Mutating a nanobody against a Bacillota alpha/beta hydrolase

The starting design is a 124-residue nanobody that sets all three CDR loops against a helix and the neighbouring strands of its target, an alpha/beta hydrolase from Bacillota. The structures and every change in binding described here come from computation, not experiment.

Target sequence: MKTTKFYLAKIPVIIWSVESDKVFIYVHGKMSNKESAKLFASIAQSRGYQTISFDLPEHGERKDENYRCNVFNGVFDLRQISAYALANWKTVSLYACSLGAYFSLQAYKDCINCRYGISYQKYV

Starting nanobody: QVQLVESGGGLVQAGDSLRLACAASGIIFSLSAIGWFRQAPGKEREYIARIGMNGGTTYYADSVKGRYTISRDNAKNTAYLQMNSLKPEDTANYYCAANGVTESGGLDSVFNYWGQGTQVTVSS

Predicted starting complex, target first:
């Protein structure tokens, strides 16, 4: 499966699969990392979706940072990933696990007023 | 040092065409979405077009759909806005903007880097 790895500011990111107009933001759970999206991304690809995954604070490549995995930091990072996704895909959906789902509910409670023609779908 | 420089503006007659260019530096252009905005005197800035990092995902505002075409050349780090069938109502200062990926850039909105603008004037 095609992957593109980069840093969005200091957030480690993987974009999975070949180009599409549709993306899932994958938010991993506790004790996990951005690579855990691989199985989800292969299923999403079969449905015509790309997947973007990233490491939450204190996870994956970020274990040695002073940036703690709390609601403020998790929500802030997810909002940055969301802004990137909104700029690059027509349809943006969410898949979130456990801790990631909690941050997602907090991050997206104010997104009802987004104006740029992009759809959100939430999955838990 | 992110820099976006618009060019190609000018004075034209109704019905004419113009091609605007946006030359980018200081961003990873191939990972960055590019948008075009315009602002007429006394009016709010209008989001008119966007092209995603891979060139396959585009957005056009209804006011320009069918008349404007956005494109990109990643080898030249340049995006283009082809404007056809220009009307006096298209008179505005035209800005390119990027959801740019940099080693130090944070994203606090959909578009975080802006050019200085190029004036387009369409006489009747």
């Amino acid at each position: 499966m095609k992957t593109t790895k980069f840093y969005l500011a200091k957030i480690p990111v993987i974009i999975w699969s070949v180009e599409s107009d549709k993306v899932f933001i994958y938010v991993h759970g506790k004790m996990s990392n951005k690579e855990s999206a691989k199985l989800f991304a292969s299923i999403a690809q079969s449905r015509g979706y790309q997947t973007i995954s990233f490491d939450l604070p204190e996870h994956g490549e970020r274990k040695d940072e002073n940036y703690r995995c709390n609601v403020f930091n998790g929500v802030f990072d997810l909002r940055q990933i969301s802004a990137y996704a909104l700029a690059n895909w027509k349809t943006v959906s969410l898949y979130a696990c456990s801790l990631g789902a909690y941050f997602s509910l907090q991050a997206y409670k104010d997104c009802i007023n987004c104006r740029y023609g992009i759809s959100y779908q939430k999955y838990v | 040092q992110v820099q976006l420089v618009e060019s190609g503006g000018g004075l034209v007659q109704a019905g004419d065409s113009l091609r605007l260019a946006c030359a980018a530096s200081g961003i990873i252009f191939s990972l960055s979405a590019i948008g075009w905005f315009r602002q007429a005197p006394g009016k709010e800035r209008e989001y008119i077009a966007r092209i995603g990092m891979n060139g396959g995902t585009t957005y056009y505002a209804d006011s320009v759909k069918g008349r404007y075409t956005i494109s990109r050349d990643n080898a030249k780090n340049t995006a283009y806005l082809q404007m056809n069938s220009l009307k006096p109502e298209d008179t505005a200062n035209y800005y390119c903007a990027a959801n740019g990926v940099t080693e130090s850039g944070g994203l606090d909105s959909v578009f975080n880097y802006w050019g200085q603008g190029t004036q387009v004037t369409v006489s009747s």

Numbering is sequential along each chain, not by an antibody scheme, and every mutation is in the binder. The binder's Ala33, Asn99 and Val110 gather around target Ala87 on the helix, while its Leu31 and Val101 meet target Phe6 and Tyr84. In CDR2, Met53 lies against target Ile15, Asn88 and Trp89.

The first step mutates Ala33 to Pro, Thr58 to Pro and Asn99 to Gln, and ranks far worse than the start. The variant cannot be placed reliably. Ala33 and Asn99 both rested on target Ala87, and prolines may distort the supporting backbone, but no single mutation can be blamed.

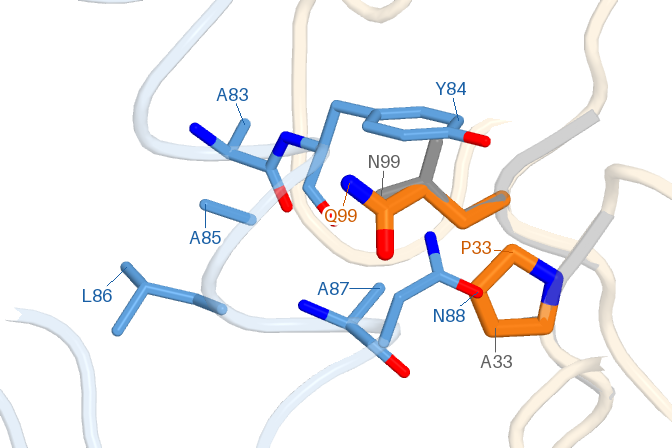
Asn99 to Gln and Ala33 to Pro, overlaid on the earlier pose near target Ala83 to Asn88, with old side chains gray, new ones orange and target residues blue. These views use one predicted model apiece and draw its polar contacts as dashes; the text counts only contacts that most of the models share.

Gly52 to Asp, alone, scores far below the start. The glycine grazes target Ala87 and Asn88, and with aspartate no convincing complex forms. There is probably too little room here for a charged side chain.

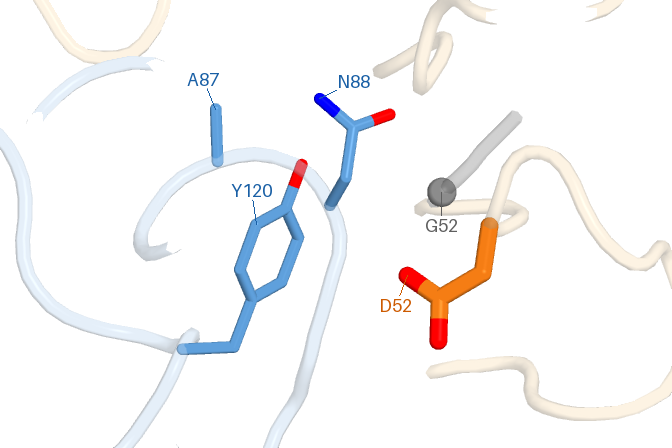
Gly52 to Asp, beside target Ala87, Asn88 and Tyr120.

Asn99 to Phe makes the nanobody more likely to bind, by the model, and is carried forward. The asparagine hydrogen-bonded to the backbone of target Ala83 and touched Ala87; the ring covers both and adds target Tyr84. The binder shifts, lifting its Val110 off the helix. Nonpolar contact seems worth more on this patch than the lost hydrogen bond.

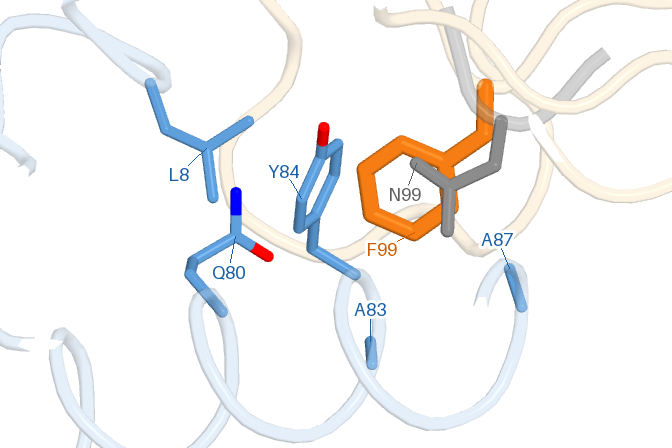
Asn99 to Phe, with target Ala83, Tyr84 and Ala87.

Next come Arg50 to Asn, Met53 to Leu and Gly105 to Arg, which together rank better than the best design so far and are all kept. Asn50 retains the hydrogen bond to the backbone of target Ala87, and Leu53 holds target Asn88 and Trp89 but gives up Ile15. Where glycine hardly reached the target, Arg105 lies along target Tyr7 and Lys10, bonds to that lysine's backbone and forms a salt bridge with target Glu65. That is a plausible source of the gain, though the step does not isolate it.

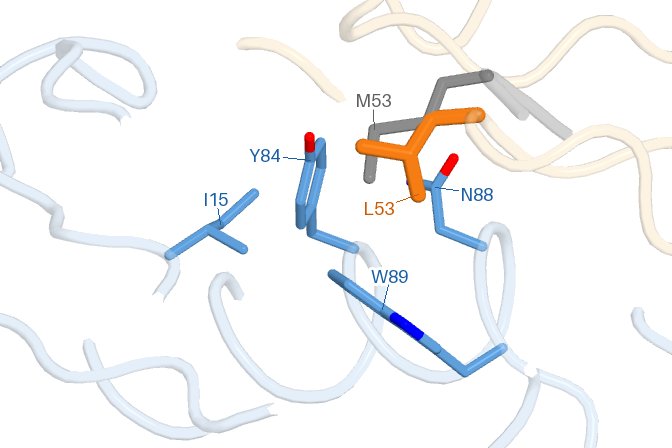
Met53 to Leu, among target Ile15, Asn88 and Trp89.

With Leu53 to Tyr the ranking is about the same, so leucine stays. Tyrosine keeps the old contacts, reaches target Ile15 and hydrogen-bonds to target Gln50. The binder's Asn54 loses its own bond to that glutamine, so the changes may cancel.

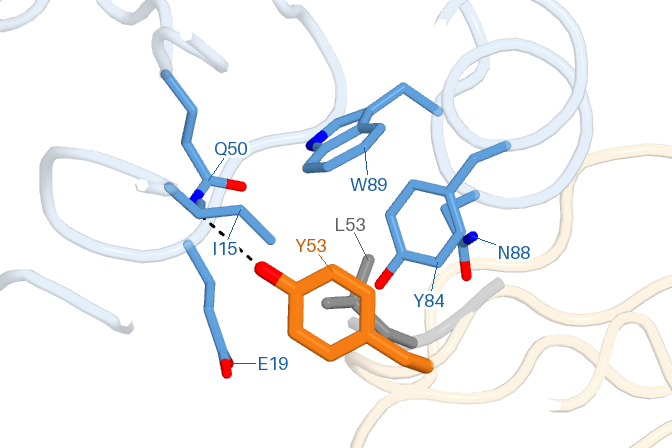
Leu53 to Tyr, with target Ile15, Gln50, Asn88 and Trp89.

Gly106 to Asp with Leu107 to Lys scores above the best design so far and replaces it. The old residues skim the target's Ala9 and Lys10 loop, and the new ones only brush its Lys10. The pose moves, but the contacts do not explain the gain.

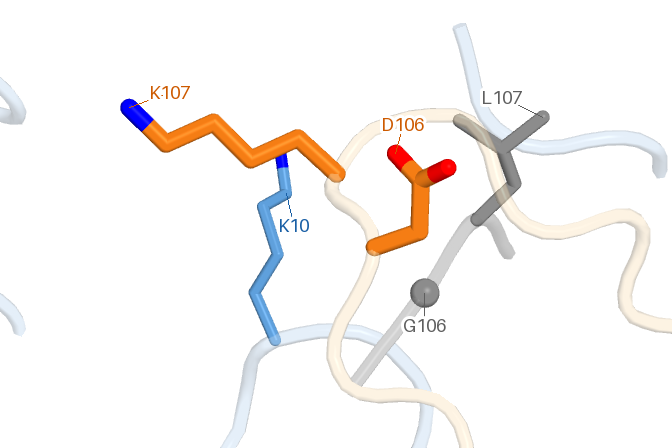
Leu107 to Lys and Gly106 to Asp near target Lys10, with the old binder overlaid on the new pose.

The following step returns Asp106 to Gly and mutates Val110 to Pro; it ranks better, and both are adopted. Gly106 now makes main-chain hydrogen bonds with target Ala9 and Lys10, and Pro110 grazes that alanine where valine had no lasting contact. As the binder resettles, its Ala33 bonds to target Asn88, its Thr58 bonds to the backbone of target Ala87, and its Phe99 reaches target Leu8. Flexible glycine and rigid proline may together help CDR3 fit the target's backbone.

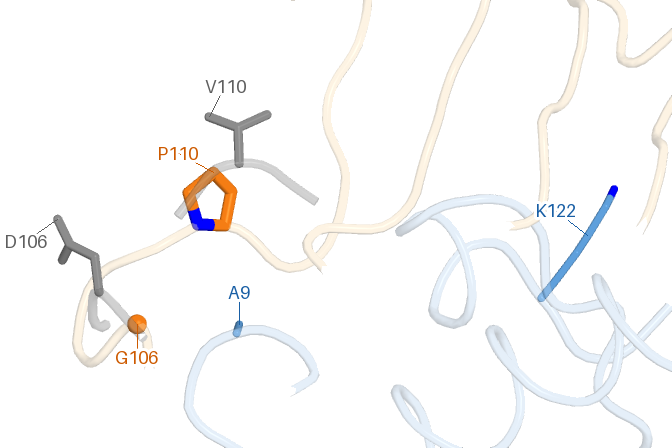
Val110 to Pro and Asp106 to Gly, with target Ala9 and Lys122.

Reverting Asn50 to Arg leaves the design less likely to bind, by the model. Arginine keeps the bond to target Ala87 and adds packing there, but the pose shifts, and the binder's Gly100 and Thr102 lose their main-chain bonds to target Ala9 and Tyr7. The shorter asparagine, which stays, appears more compatible with that pairing.

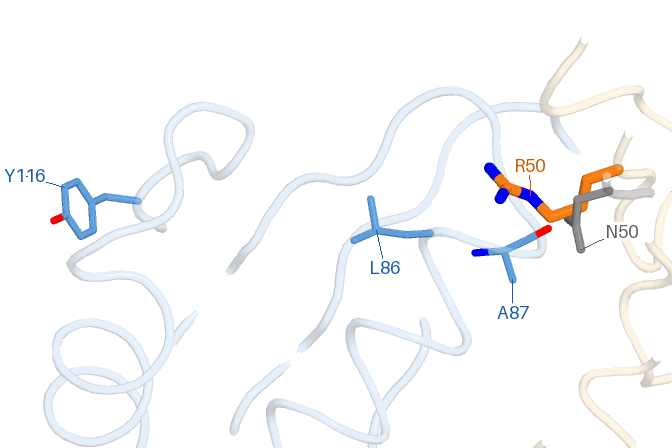
Asn50 to Arg, beside target Leu86, Ala87 and Tyr116.

Thr58 to Lys with Lys107 to Ile ranks far worse than the best design so far. Neither new residue holds on to the target, so the threonine's bond to target Ala87 disappears, and the backbone bonds from the binder's Ala33 and Gly100 go too. The damage spans all three loops and could stem from either mutation.

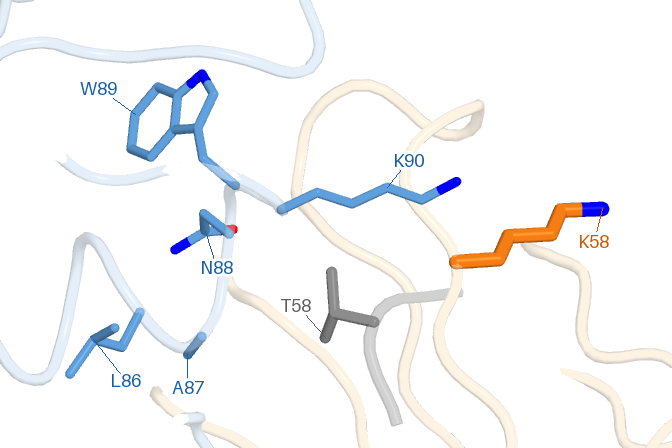
Thr58 to Lys, near target Ala87, Trp89 and Lys90.

Combining Ile51 to Pro, Thr58 to Ile and Phe111 to Tyr scores below the best design so far. Phe111 sits among target Leu8, Ala9, Lys10, Ile11, Phe76 and Gln80, and tyrosine keeps all but the lysine. CDR2 changes more: Pro51 loses a faint contact, Ile58 trades the hydrogen bond for packing against target Trp89 and Lys90, and the binder's Leu53 loses its bond to target Asn88. The cost may therefore lie mainly in that loop.

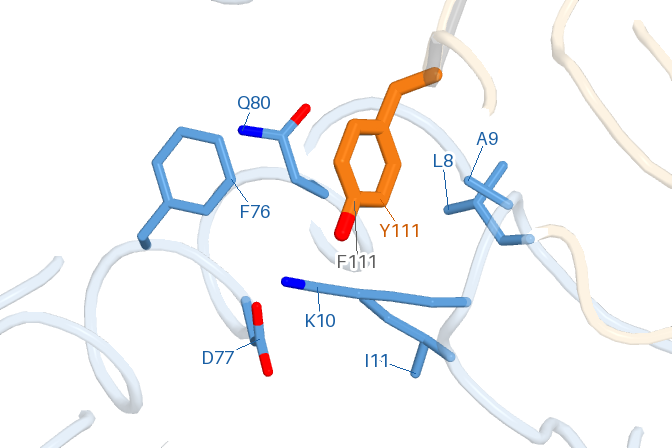
Phe111 to Tyr, among target Leu8, Ile11, Phe76 and Gln80.

Ser109 to Phe, by itself, ranks worse. Serine lightly touched target Ala9, and the ring only brushes target Gln80. The binder moves, losing the hydrogen bonds from its Ala33 and Thr58, which suggests that accommodating the bulk disturbs the fit elsewhere.

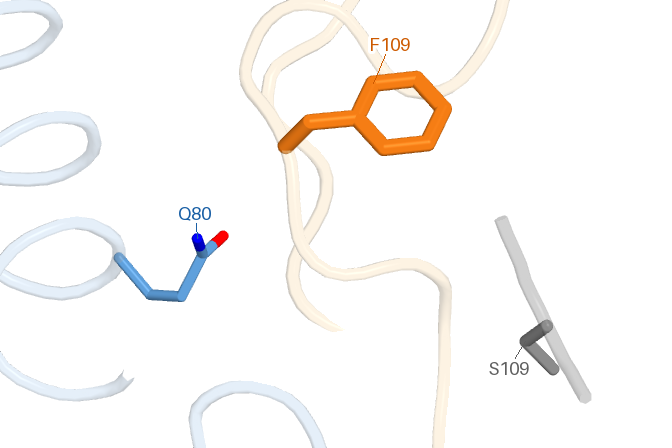
Ser109 to Phe near target Gln80, with the old binder overlaid on the new pose.

With Phe99 to Trp and Gly100 to Tyr, the nanobody is far less likely to bind, by the model, and has no dependable placement. Phe99 already lay against the helix and Gly100 paired with the backbone of target Ala9, so enlarging both probably overcrowds the site.

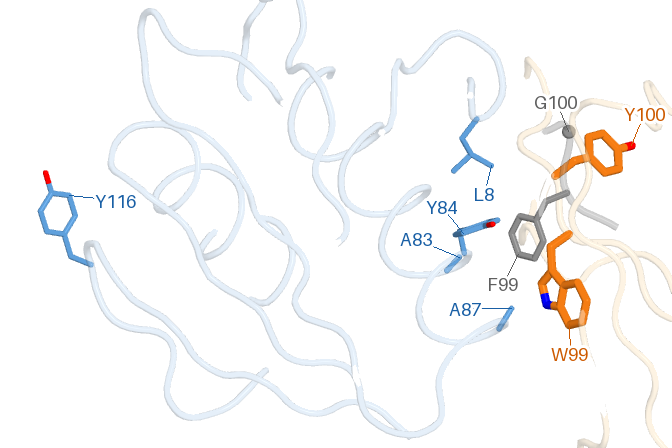
Phe99 to Trp and Gly100 to Tyr, with target Leu8, Ala83, Tyr84 and Ala87.

Gly52 to Glu, Glu103 to Lys and Phe111 to Arg together score far below the best design so far, and the complex is too uncertain to read. Glu103 was peripheral, only skimming target Tyr7. The likelier causes are an acid at position 52, as tried alone earlier, and a charge in the largely nonpolar site that Phe111 filled.

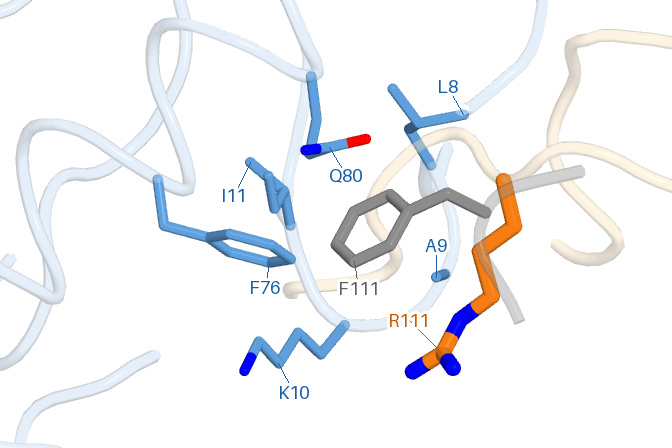
Phe111 to Arg, overlaid on the earlier pose among target Leu8, Ile11, Phe76 and Gln80.

Phe99 to Ala, Lys107 to Thr and Ser109 to Asp rank roughly level with the best design so far, which stays. In a shifted pose, Ala99 touches target Tyr120 instead of the helix, Thr107 rests on target Lys10, and Asp109 makes no lasting contact. The binder's Ala33, Thr58 and Gly100 lose hydrogen bonds, while its Arg105 gains one. These contacts hardly explain the tie, but the ring at 99 is evidently dispensable in this combination.

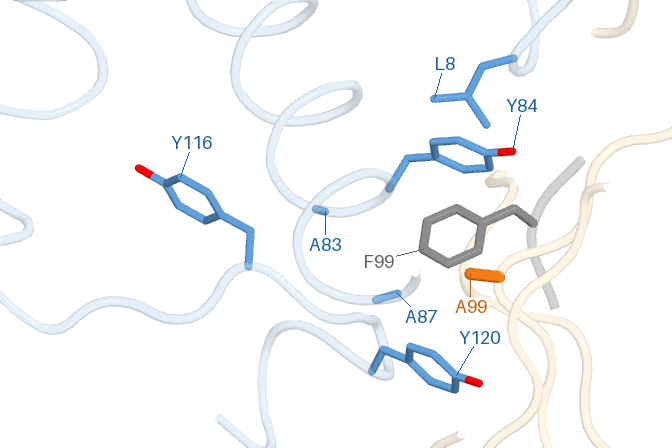
Phe99 to Ala, with target Ala83, Tyr84, Ala87 and Tyr120.

A step with Ile34 to Phe, Phe99 to Thr and Gly100 to Pro ranks far worse. No trustworthy pose emerges. Proline lacks an amide hydrogen and restricts the backbone, so it could break the pairing with target Ala9. Ile34 had no regular target contact, and a ring there might upset the nanobody's own core.

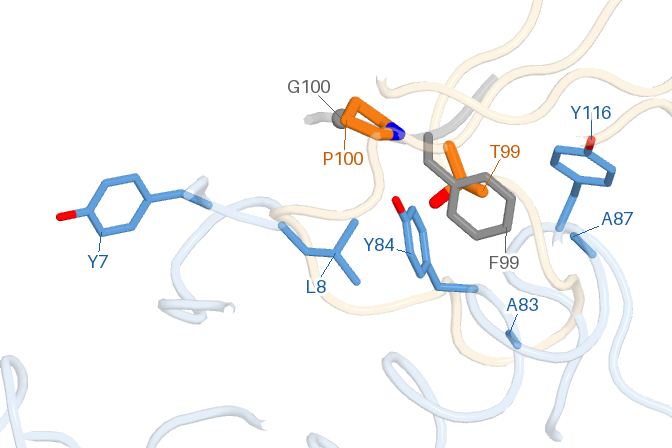
Phe99 to Thr and Gly100 to Pro, overlaid on the earlier pose near target Tyr7, Leu8 and Tyr84.

Ser109 to Thr scores about the same as the best design so far and is not kept. Threonine sits more fully against target Ala9, but the binder's Gly106 loses its main-chain bonds to that loop, perhaps an even exchange.

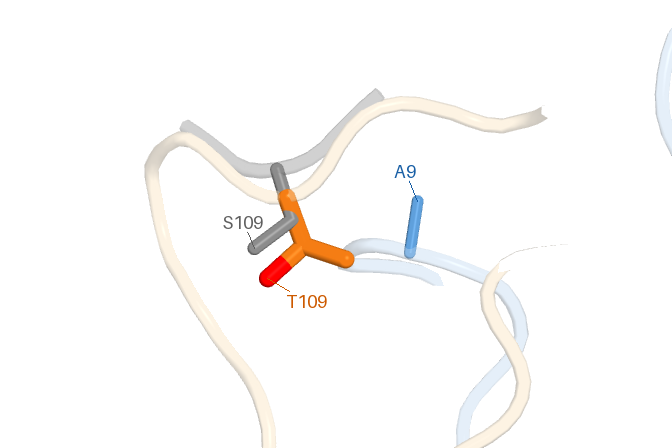
Ser109 to Thr, beside target Ala9.

Ile28 to Val, Phe99 to Met and Ser104 to Tyr make binding less likely, by the model. Val28 loses a slight contact with target Phe6, and Met99 keeps target Ala83 and Tyr84 but not Leu8 or Ala87. Tyr104 meets target Gln80 and Ala83, whereas serine lay near target Tyr7. The binder's Val101 takes over from Gly100 in pairing with target Ala9, suggesting that CDR3 slips into a less favorable register.

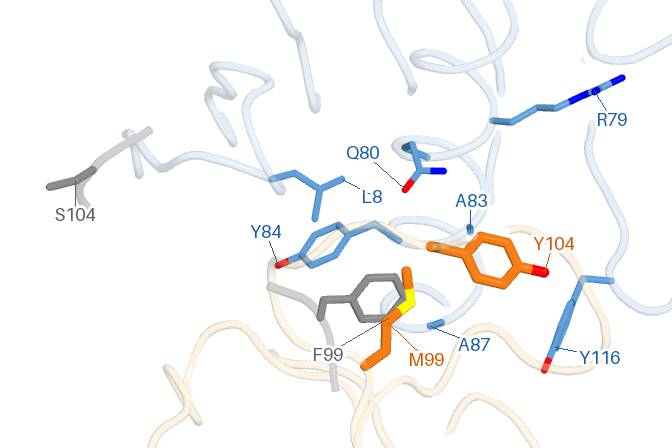
Phe99 to Met and Ser104 to Tyr, with target Leu8, Gln80, Ala83 and Tyr84.

The best design overall carries Arg50 to Asn, Met53 to Leu, Asn99 to Phe, Gly105 to Arg, Leu107 to Lys and Val110 to Pro. It ranks far better than the start, and its interface is predicted with confidence.

Final nanobody: QVQLVESGGGLVQAGDSLRLACAASGIIFSLSAIGWFRQAPGKEREYIANIGLNGGTTYYADSVKGRYTISRDNAKNTAYLQMNSLKPEDTANYYCAAFGVTESRGKDSPFNYWGQGTQVTVSS

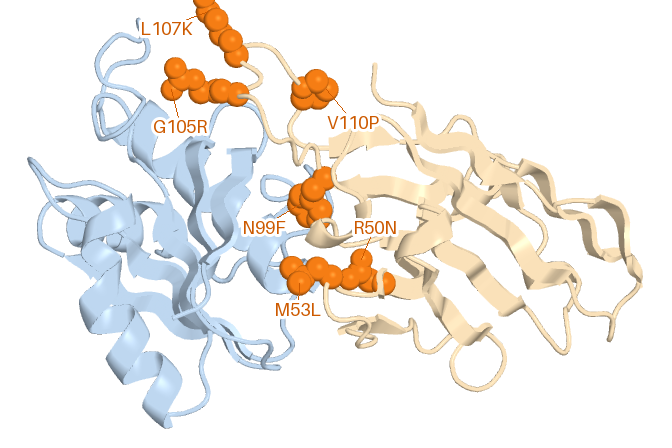
The whole final complex, with the target pale blue, the binder pale orange and the side chains that differ from the start as orange spheres.

The predictions favor a binder that holds both the target's helix around Ala87 and its stretch from Tyr7 to Lys10. On the helix side, that means Ala33, the short polar Asn50 and Thr58 for hydrogen bonds, and leucine or tyrosine at binder position 53 against target Trp89. Phenylalanine is preferred to asparagine at binder position 99, although alanine ties in one combination. The binder's nonpolar Leu31 and Val101 cover target Phe6, and its aromatic Phe111 fills the site by target Ile11 and Phe76.

Along the other stretch, the predictions favor main-chain pairing through the binder's Gly100, Thr102 and Gly106, with Pro110 possibly shaping the loop and a long, positive Arg105 reaching target Glu65. In the binder, they disfavor an acid at 52, arginine at 50 and a bulky ring at 109. Replacing Gly100 or Thr58, or putting a charge at 111, also looks risky, though those mutations appear only alongside others.